# Fitting a two-helix minibinder to an HPt domain

We began with a 63-residue minibinder whose two helices lay against the helical surface of its target, an HPt domain-containing protein from Hypocreales. Every structure and binding outcome here was predicted by computer rather than measured.

Target sequence: MFVPCFPSRFISPLICANYCEDNFGLPPDAQDFVDIETFKEILKLGDEGSEREFSKELAFSFFEQAENTFDEIDNSLEERDLKNLLALGCLLKGSAAALGIYKVRDACEKIRHWGAGRDQSGFEHIEREESLKKIRDILPCLKVDYKAVKDWLIEFFGPVE

Starting binder: SLELELLRAIVSLYRMRFNRIMKDAIEKGLSDEEIEKKVEKALRRFERMVKRVIKYFEKKRKQ

Here is the predicted structure of the unmutated complex.
């Protein structure tokens, strides 16, 4: 499987050095995975002497929460429970937003709208069967986006010991 | 606000963790003492995480 070209994969050493100096050691590709301003705030939450230990705990806790939520979404789709899908969308959207994980946040916002019987923008009503189909259809892409940011965060923080 | 979003995420995480402790207690037949130990540890970690977020944003507001 081939992957589309990264916007920034031909970054010169000078451009890379500038990003690293300004960005808490964030690599040039960080903006593809996290909202930079939010994520910098998360990094500042770390201990003053170990400013990443708490931030790493938050990120790894999100993995636990997200993967549990994905299992619950799968179950709620089987049960055709739009009310619970709405609640799960809200929950994971909030957790993702808190860490700047915008691709997961945005997919969960769509799940929230569809769970409420609305289109992806929240403006117009859609039928229950269309809501279920839309949520079922977005889930593989959501999991792919999640896996990509999880892998990036594990590389950034280092794996759990 | 980011503070409220983080606090909600932490509360949600610990709701999940407490539910897991109670599920394990039933499935594995944990004693009352084992359950109490697991709950106390989770409460201490929850309190530590919440206090860290609150302290950080209080300090940030004073600057």
């Amino acid at each position: 499987m081939f992957v589309p070209c990264f916007p920034s994969r031909f970054i010169s050493p000078l451009i890379c050095a500038n990003y690293c100096e300004d960005n808490f050691g964030l690599p040039p590709d960080a903006q593809d995975f996290v909202d930079i301003e939010t994520f910098k705030e998360i990094l500042k939450l770390g201990d003053e002497g170990s400013e990443r230990e708490f931030s790493k705990e938050l990120a790894f806790s999100f993995f636990e929460q997200a993967e549990n939520t994905f299992d619950e979404i799968d179950n709620s789709l089987e049960e055709r429970d739009l009310k619970n899908l709405l609640a799960l969308g809200c929950l994971l959207k909030g957790s993702a937003a808190a860490l700047g994980i915008y691709k997961v946040r945005d997919a969960c916002e769509k799940i929230r709208h569809w769970g409420a019987g609305r289109d992806q923008s929240g403006f117009e009503h859609i039928e229950r069967e269309e809501s279920l189909k839309k949520i079922r259809d977005i889930l593989p892409c959501l999991k792919v986006d999640y896996k990509a940011v999880k892998d990036w965060l594990i590389e950034f923080f280092g794996p759990v010991e | 606000s980011l503070e409220l979003e983080l606090l909600r995420a932490i509360v949600s995480l610990y709701r999940m963790r407490f539910n897991r402790i109670m599920k394990d207690a039933i499935e594995k037949g944990l004693s009352d003492e084992e359950i109490e130990k697991k709950v106390e540890k989770a409460l201490r970690r929850f309190e530590r995480m919440v206090k860290r977020v609150i302290k950080y944003f209080e300090k940030k507001r004073k600057q």

The binder's first helix rested L6, A9 and I10 against target I42, S95 and L58, respectively. Farther along, it reached more polar ground, where binder M16 lay across target E64, Q65 and N68, and binder R17 and R20 formed salt bridges with target E64. The second helix gathered M49, R52 and V53 around target F54.

In each round, a script mutated the best design so far, which we'll call the parent. Mutations always refer to the binder.

## Round 1: L13M

Incorporating L13M was predicted to boost affinity. Leucine, midway along the first helix, had leaned only on target S61. Methionine kept that contact and also reached target L58, F62 and Q65, so its longer, flexible chain probably filled space that branched leucine could not. This variant became the parent.

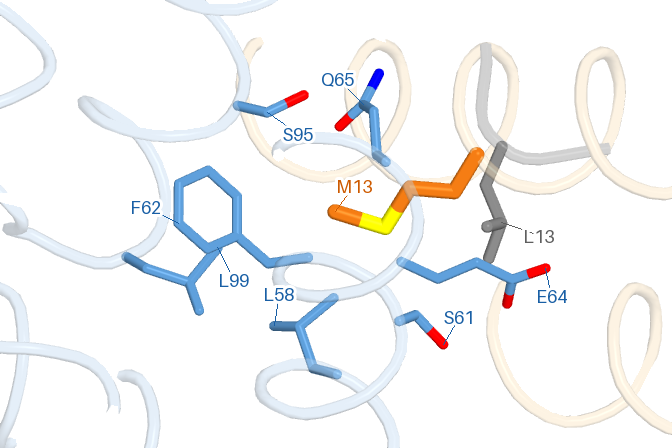
L13M, with the old side chain in gray, the new one in orange, and target residues including L58, S61, F62 and Q65 in blue. These views use one predicted model apiece and draw its polar contacts as dashes; the description keeps to bonds found in a majority of the models.

## Round 2: R17Q, R45K, K60E

With R17Q, R45K and K60E, affinity was expected to decrease. Lysine 45 preserved the salt bridge to target E57, but glutamine 17 gave up the bonds to target S61 and E64, and glutamate 60 lost the bridge to target E41. Removing positive charge opposite an acidic surface was the likely cost, and the parent stayed.

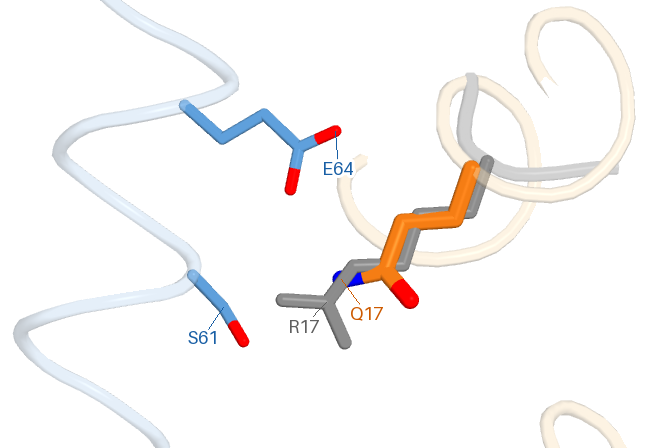
R17Q beside target S61 and E64.

## Round 3: R52I

Once the binder acquired R52I, the modelled complex was about as stable as before. Isoleucine still lay against target F54 but could not make arginine's hydrogen bond to the backbone of target L45. New packing by binder I10 and V53 may have compensated. The mutation was not kept.

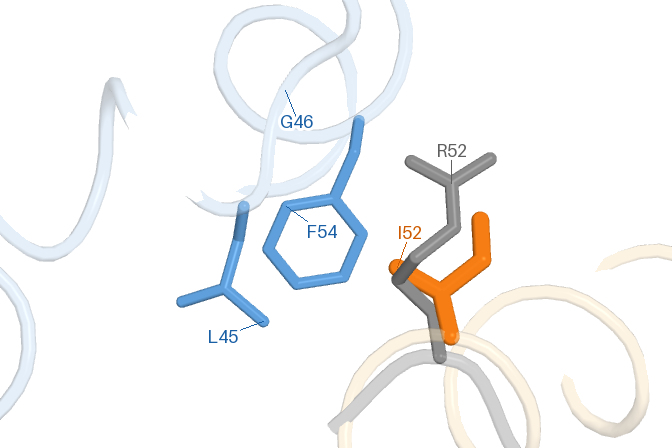
R52I near target L45, G46 and F54.

## Round 4: M16R

M16R was predicted to be an affinity-reducing change. Arginine found a salt bridge with target E72 and touched target L91, but abandoned methionine's packing against target E64 and N68. The new charge pair apparently did not repay the lost packing, and the parent stood.

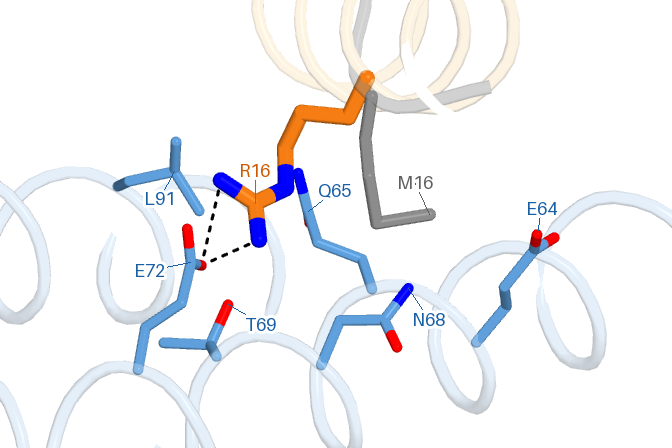
M16R among target E64, Q65, N68, E72 and L91.

## Round 5: R20K

For R20K, the computed binding verdict was roughly steady. Lysine lost arginine's packing against target E64 but kept the salt bridge, suggesting that charge mattered more than shape here. The parent retained its arginine.

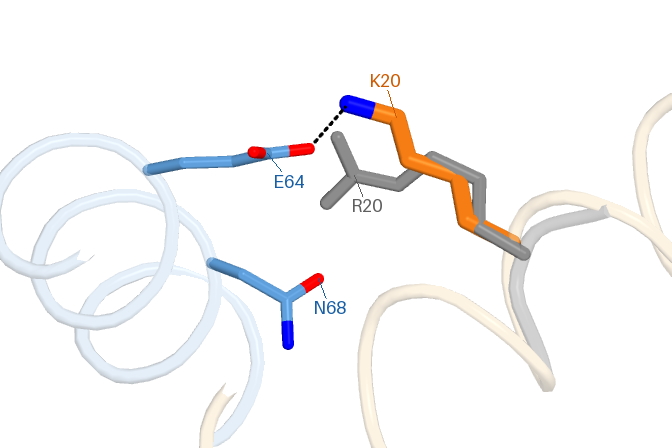
R20K beside target E64 and N68.

## Round 6: M13E, R17N, F57Q

Incorporating M13E, R17N and F57Q cut predicted affinity sharply. The binder shifted, positions 13 and 17 let go of the target, and position 57 remained marginal. Burying a charge beside target L58 and F62 would be costly, though losing the bridge to target E64 may have mattered too. None was kept.

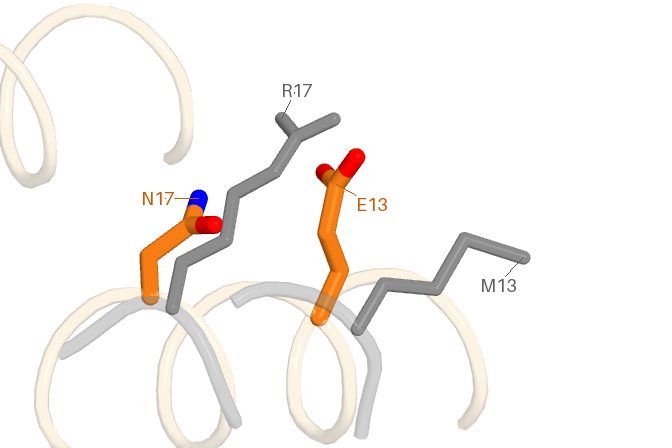
M13E and R17N, with the old binder laid onto the new pose.

## Round 7: L2A

With L2A, affinity was expected to stay about level. Alanine lost leucine's contacts with target E41 and A98, which suggested that this tip of the first helix contributed little. The parent was unchanged.

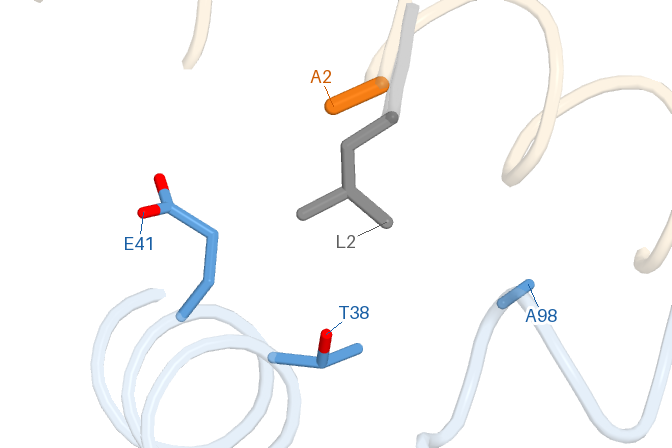
L2A near target T38, E41 and A98.

## Round 8: L6F, A9E, M13F, R17I

When the binder acquired L6F, A9E, M13F and R17I, the predicted complex was far less stable. The binder could not be placed reliably, so its new contacts were unknown. Rigid rings at 6 and 13, or glutamate where alanine had met target S95, may have crowded the interface, and isoleucine could not pair with target E64. The set was dropped.

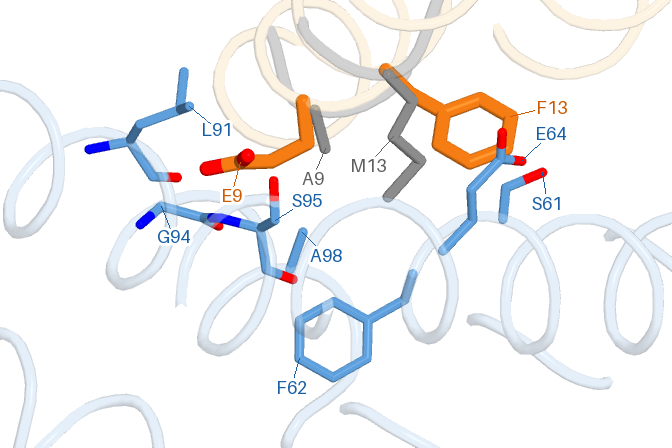
M13F and A9E laid onto the parent's pose, near target S61, F62, L91 and S95.

## Round 9: M16E, R20E, R52D, F57L

Together, M16E, R20E, R52D and F57L were computed to be strongly affinity-reducing and were discarded. No trustworthy arrangement emerged, but repulsion was a plausible cause, since binder positions 16 and 20 had both faced target E64 and now shared its charge.

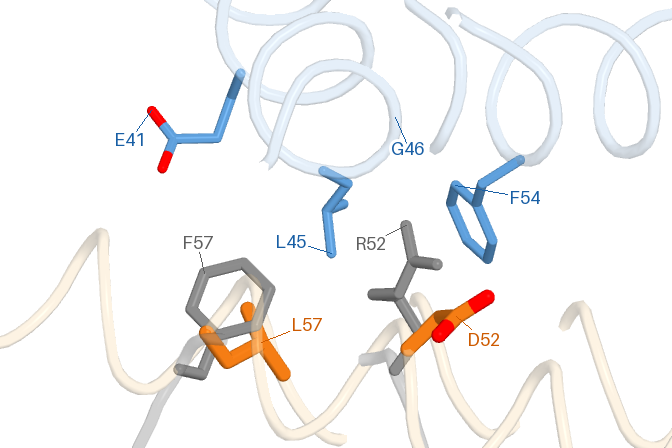
R52D and F57L laid onto the parent's pose, near target E41, L45 and F54.

## Round 10: L6I, A9L, R45S

For L6I, A9L and R45S, the predicted binding verdict was much worse. Leucine 9 touched more than alanine had, adding target L58, A98 and L99, yet binder R17 lost its hold on target S61, perhaps because the bulk nudged the helix. Isoleucine 6 traded target A98 for L45, and serine 45 replaced the salt bridge to target E57 with a hydrogen bond. The parent stayed.

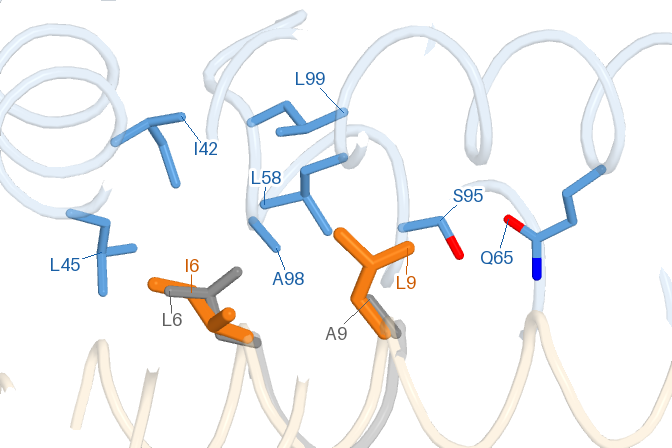
L6I and A9L among target I42, L45, L58, S95, A98 and L99.

## Round 11: L2M, M16S, R52H

Incorporating L2M, M16S and R52H was predicted to raise affinity. Serine 16 hydrogen-bonded to target N68, and binder R20 now lay against that residue too, possibly using room that methionine had vacated. Histidine 52 preserved arginine's contacts, while methionine 2 kept target E41 but lost A98. No single mutation could be credited, and all three entered the new parent.

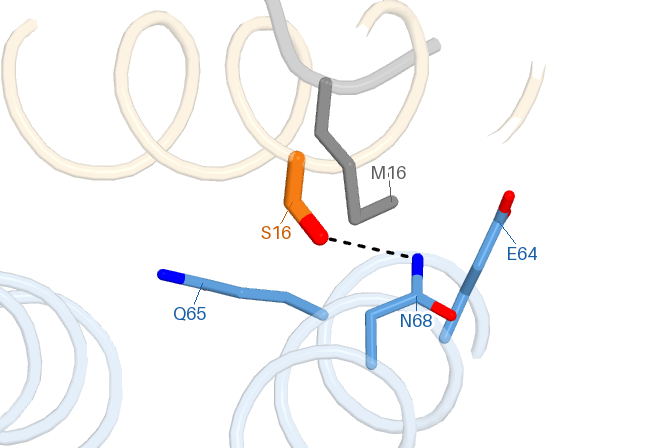
M16S beside target E64, Q65 and N68.

## Round 12: L6E, N19I, M49L

With L6E, N19I and M49L, affinity was expected to fall steeply. The binder sat differently, with position 6 leaving target L45 and L58 for G94, plausibly because a charge suited those leucines poorly. Leucine 49 still met target F54 and L58, and position 19 had scarcely been involved. The set was dropped.

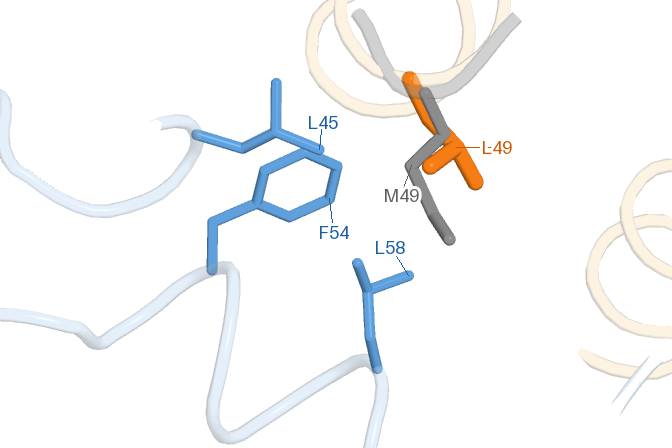
M49L near target L45, F54 and L58, with the old binder laid onto the new pose.

## Round 13: R15M, R45A, H52R

After the binder acquired R15M, R45A and H52R, modelled stability was about the same. Position 15 lost target L91, position 45 only grazed target E57 either way, and arginine 52 made the same contacts as histidine. New contacts with target I42 and E41 may have offset the loss. The parent remained.

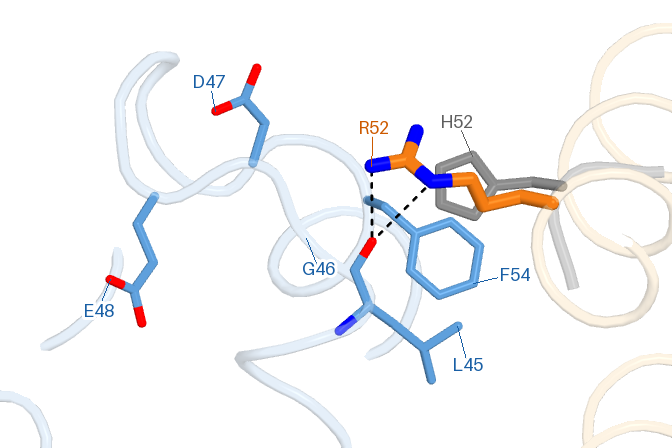
H52R near target L45, E48 and F54.

## Round 14: L6I, A9S, R20S, F57H

The combination of L6I, A9S, R20S and F57H was predicted to be affinity-reducing. In an altered pose, serine 9 gained hydrogen bonds to the target backbone at L91 and S95, and isoleucine 6 moved toward target A97 and A98. Serine 20, however, surrendered arginine's bonds to target N68 and D71, which may have outweighed those gains. Nothing was carried forward.

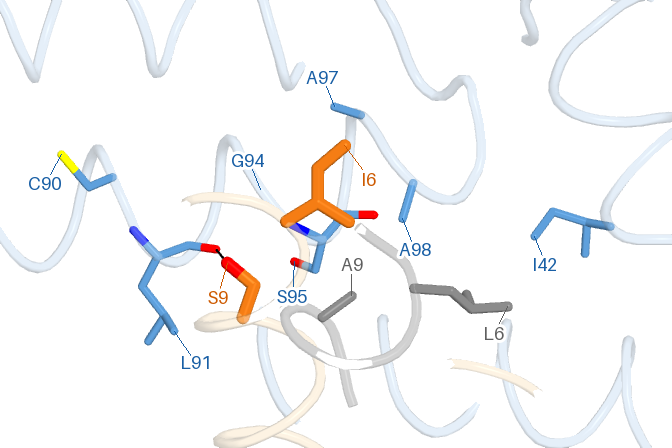
A9S and L6I among target I42, L91, G94, S95 and A98.

## Round 15: E5K, R20E, K23P, H52L

For E5K, R20E, K23P and H52L, the computed binding verdict was worse. Glutamate 20 lost the bridge to target D71, and neither it nor binder S16 hydrogen-bonded to target N68 any longer. Leucine 52 kept target F54 but lost the bond to the target backbone. Positions 5 and 23 were peripheral, though proline may have disturbed the helix. The parent stood.

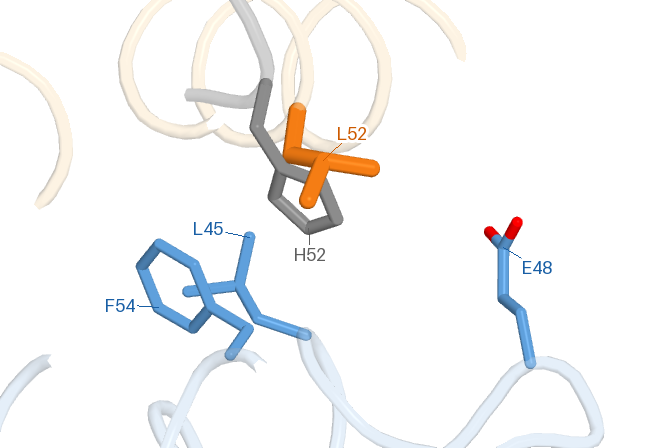
H52L near target L45, E48 and F54.

## Round 16: I10P, R17K, R20Y, V53W

Incorporating I10P, R17K, R20Y and V53W greatly reduced predicted affinity, leaving no dependable picture of the complex. Proline, lacking a backbone amide hydrogen, probably disrupted the first helix, and tryptophan may have crowded target F54. These were discarded.

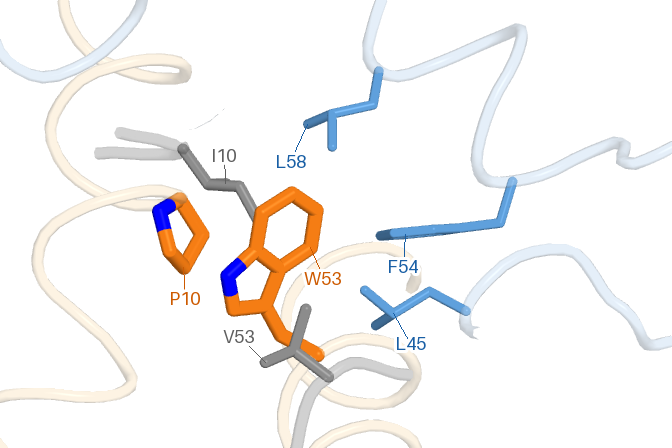
V53W and I10P laid onto the parent's pose, near target L45, F54 and L58.

## Round 17: F57Y

With F57Y, affinity was expected to stay more or less put. Phenylalanine had only brushed target L45, and tyrosine merely brushed target E41 as well, so the added hydroxyl seemed to find no firm partner. The parent was retained.

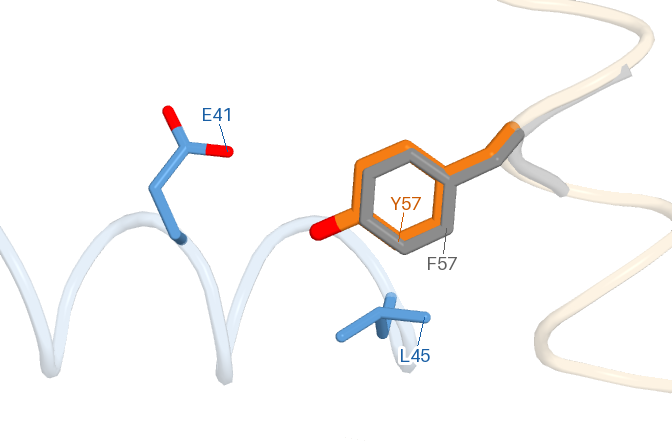
F57Y beside target E41 and L45.

## Round 18: I10P, S16T, R17L, N19Q

When the binder acquired I10P, S16T, R17L and N19Q, the modelled complex was much less stable, and its geometry was too uncertain to read. Proline within the first helix was again a suspect, as was losing the charge that had paired with target E64. None was kept.

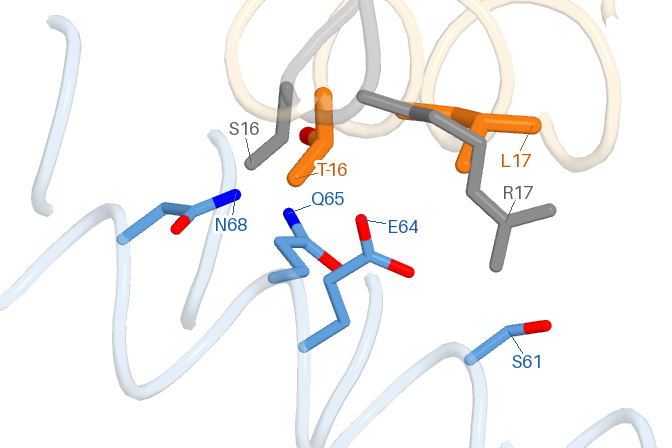
S16T and R17L laid onto the parent's pose, near target S61, E64, Q65 and N68.

## Round 19: S12A, L43R, V50A, F57Y

Together, S12A, L43R, V50A and F57Y were predicted to be affinity-enhancing, and all were kept. Position 12 exchanged a hydrogen bond to target Q65 for packing against target L91, and alanine also favors helices. Binder positions 43 and 50 made no lasting contact with the target, and F57Y alone had been neutral. S12A was thus a plausible contributor, but the contacts could not settle the cause.

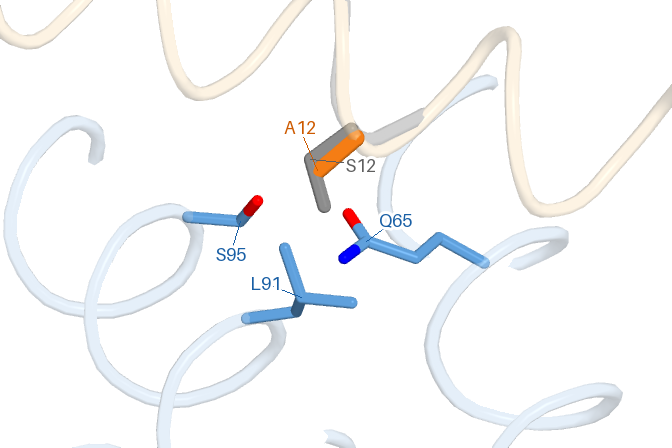
S12A beside target Q65, L91 and S95.

## What this target wants from a binder

The round 19 design was the best overall, with far better predicted binding than the start and a confidently modelled interface. It carried L2M, S12A, L13M, M16S, L43R, V50A, R52H and F57Y.

Final binder: SMELELLRAIVAMYRSRFNRIMKDAIEKGLSDEEIEKKVEKARRRFERMAKHVIKYYEKKRKQ

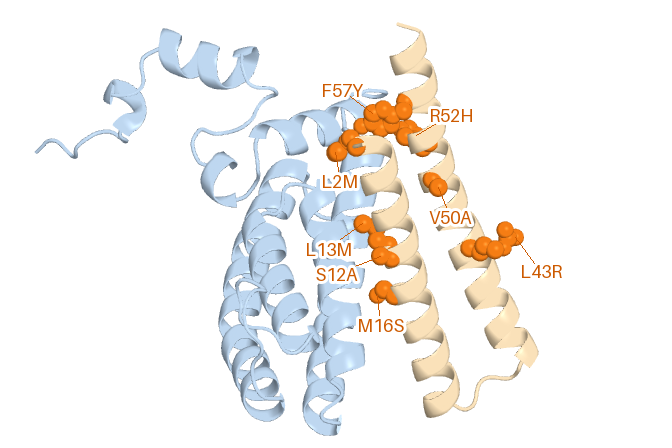
The final complex, with the target in pale blue, the binder in pale orange, and side chains that differ from the start as orange spheres.

The predictions favored a nonpolar center. Binder M13, the only mutation to help on its own, reached target L58 and F62, while binder L6 met target I42 and binder M49 and V53 covered target F54. Beside these, the best design used small side chains, with alanines at 9 and 12 against target S95 and L91, and serine at 16 bonding to target N68.

Around that center, the predictions favored positive charge, notably binder R17 facing target E64 and binder R20 facing target D71. Binder positions 2, 52 and 57 tolerated some variety.

They disfavored arginine at 16, along with variants that put new acidic residues on the binding face, placed proline in the first helix, or replaced binder L6, A9 or R17. Apart from M16R, those mutations always came in groups, so their individual costs remained inferences.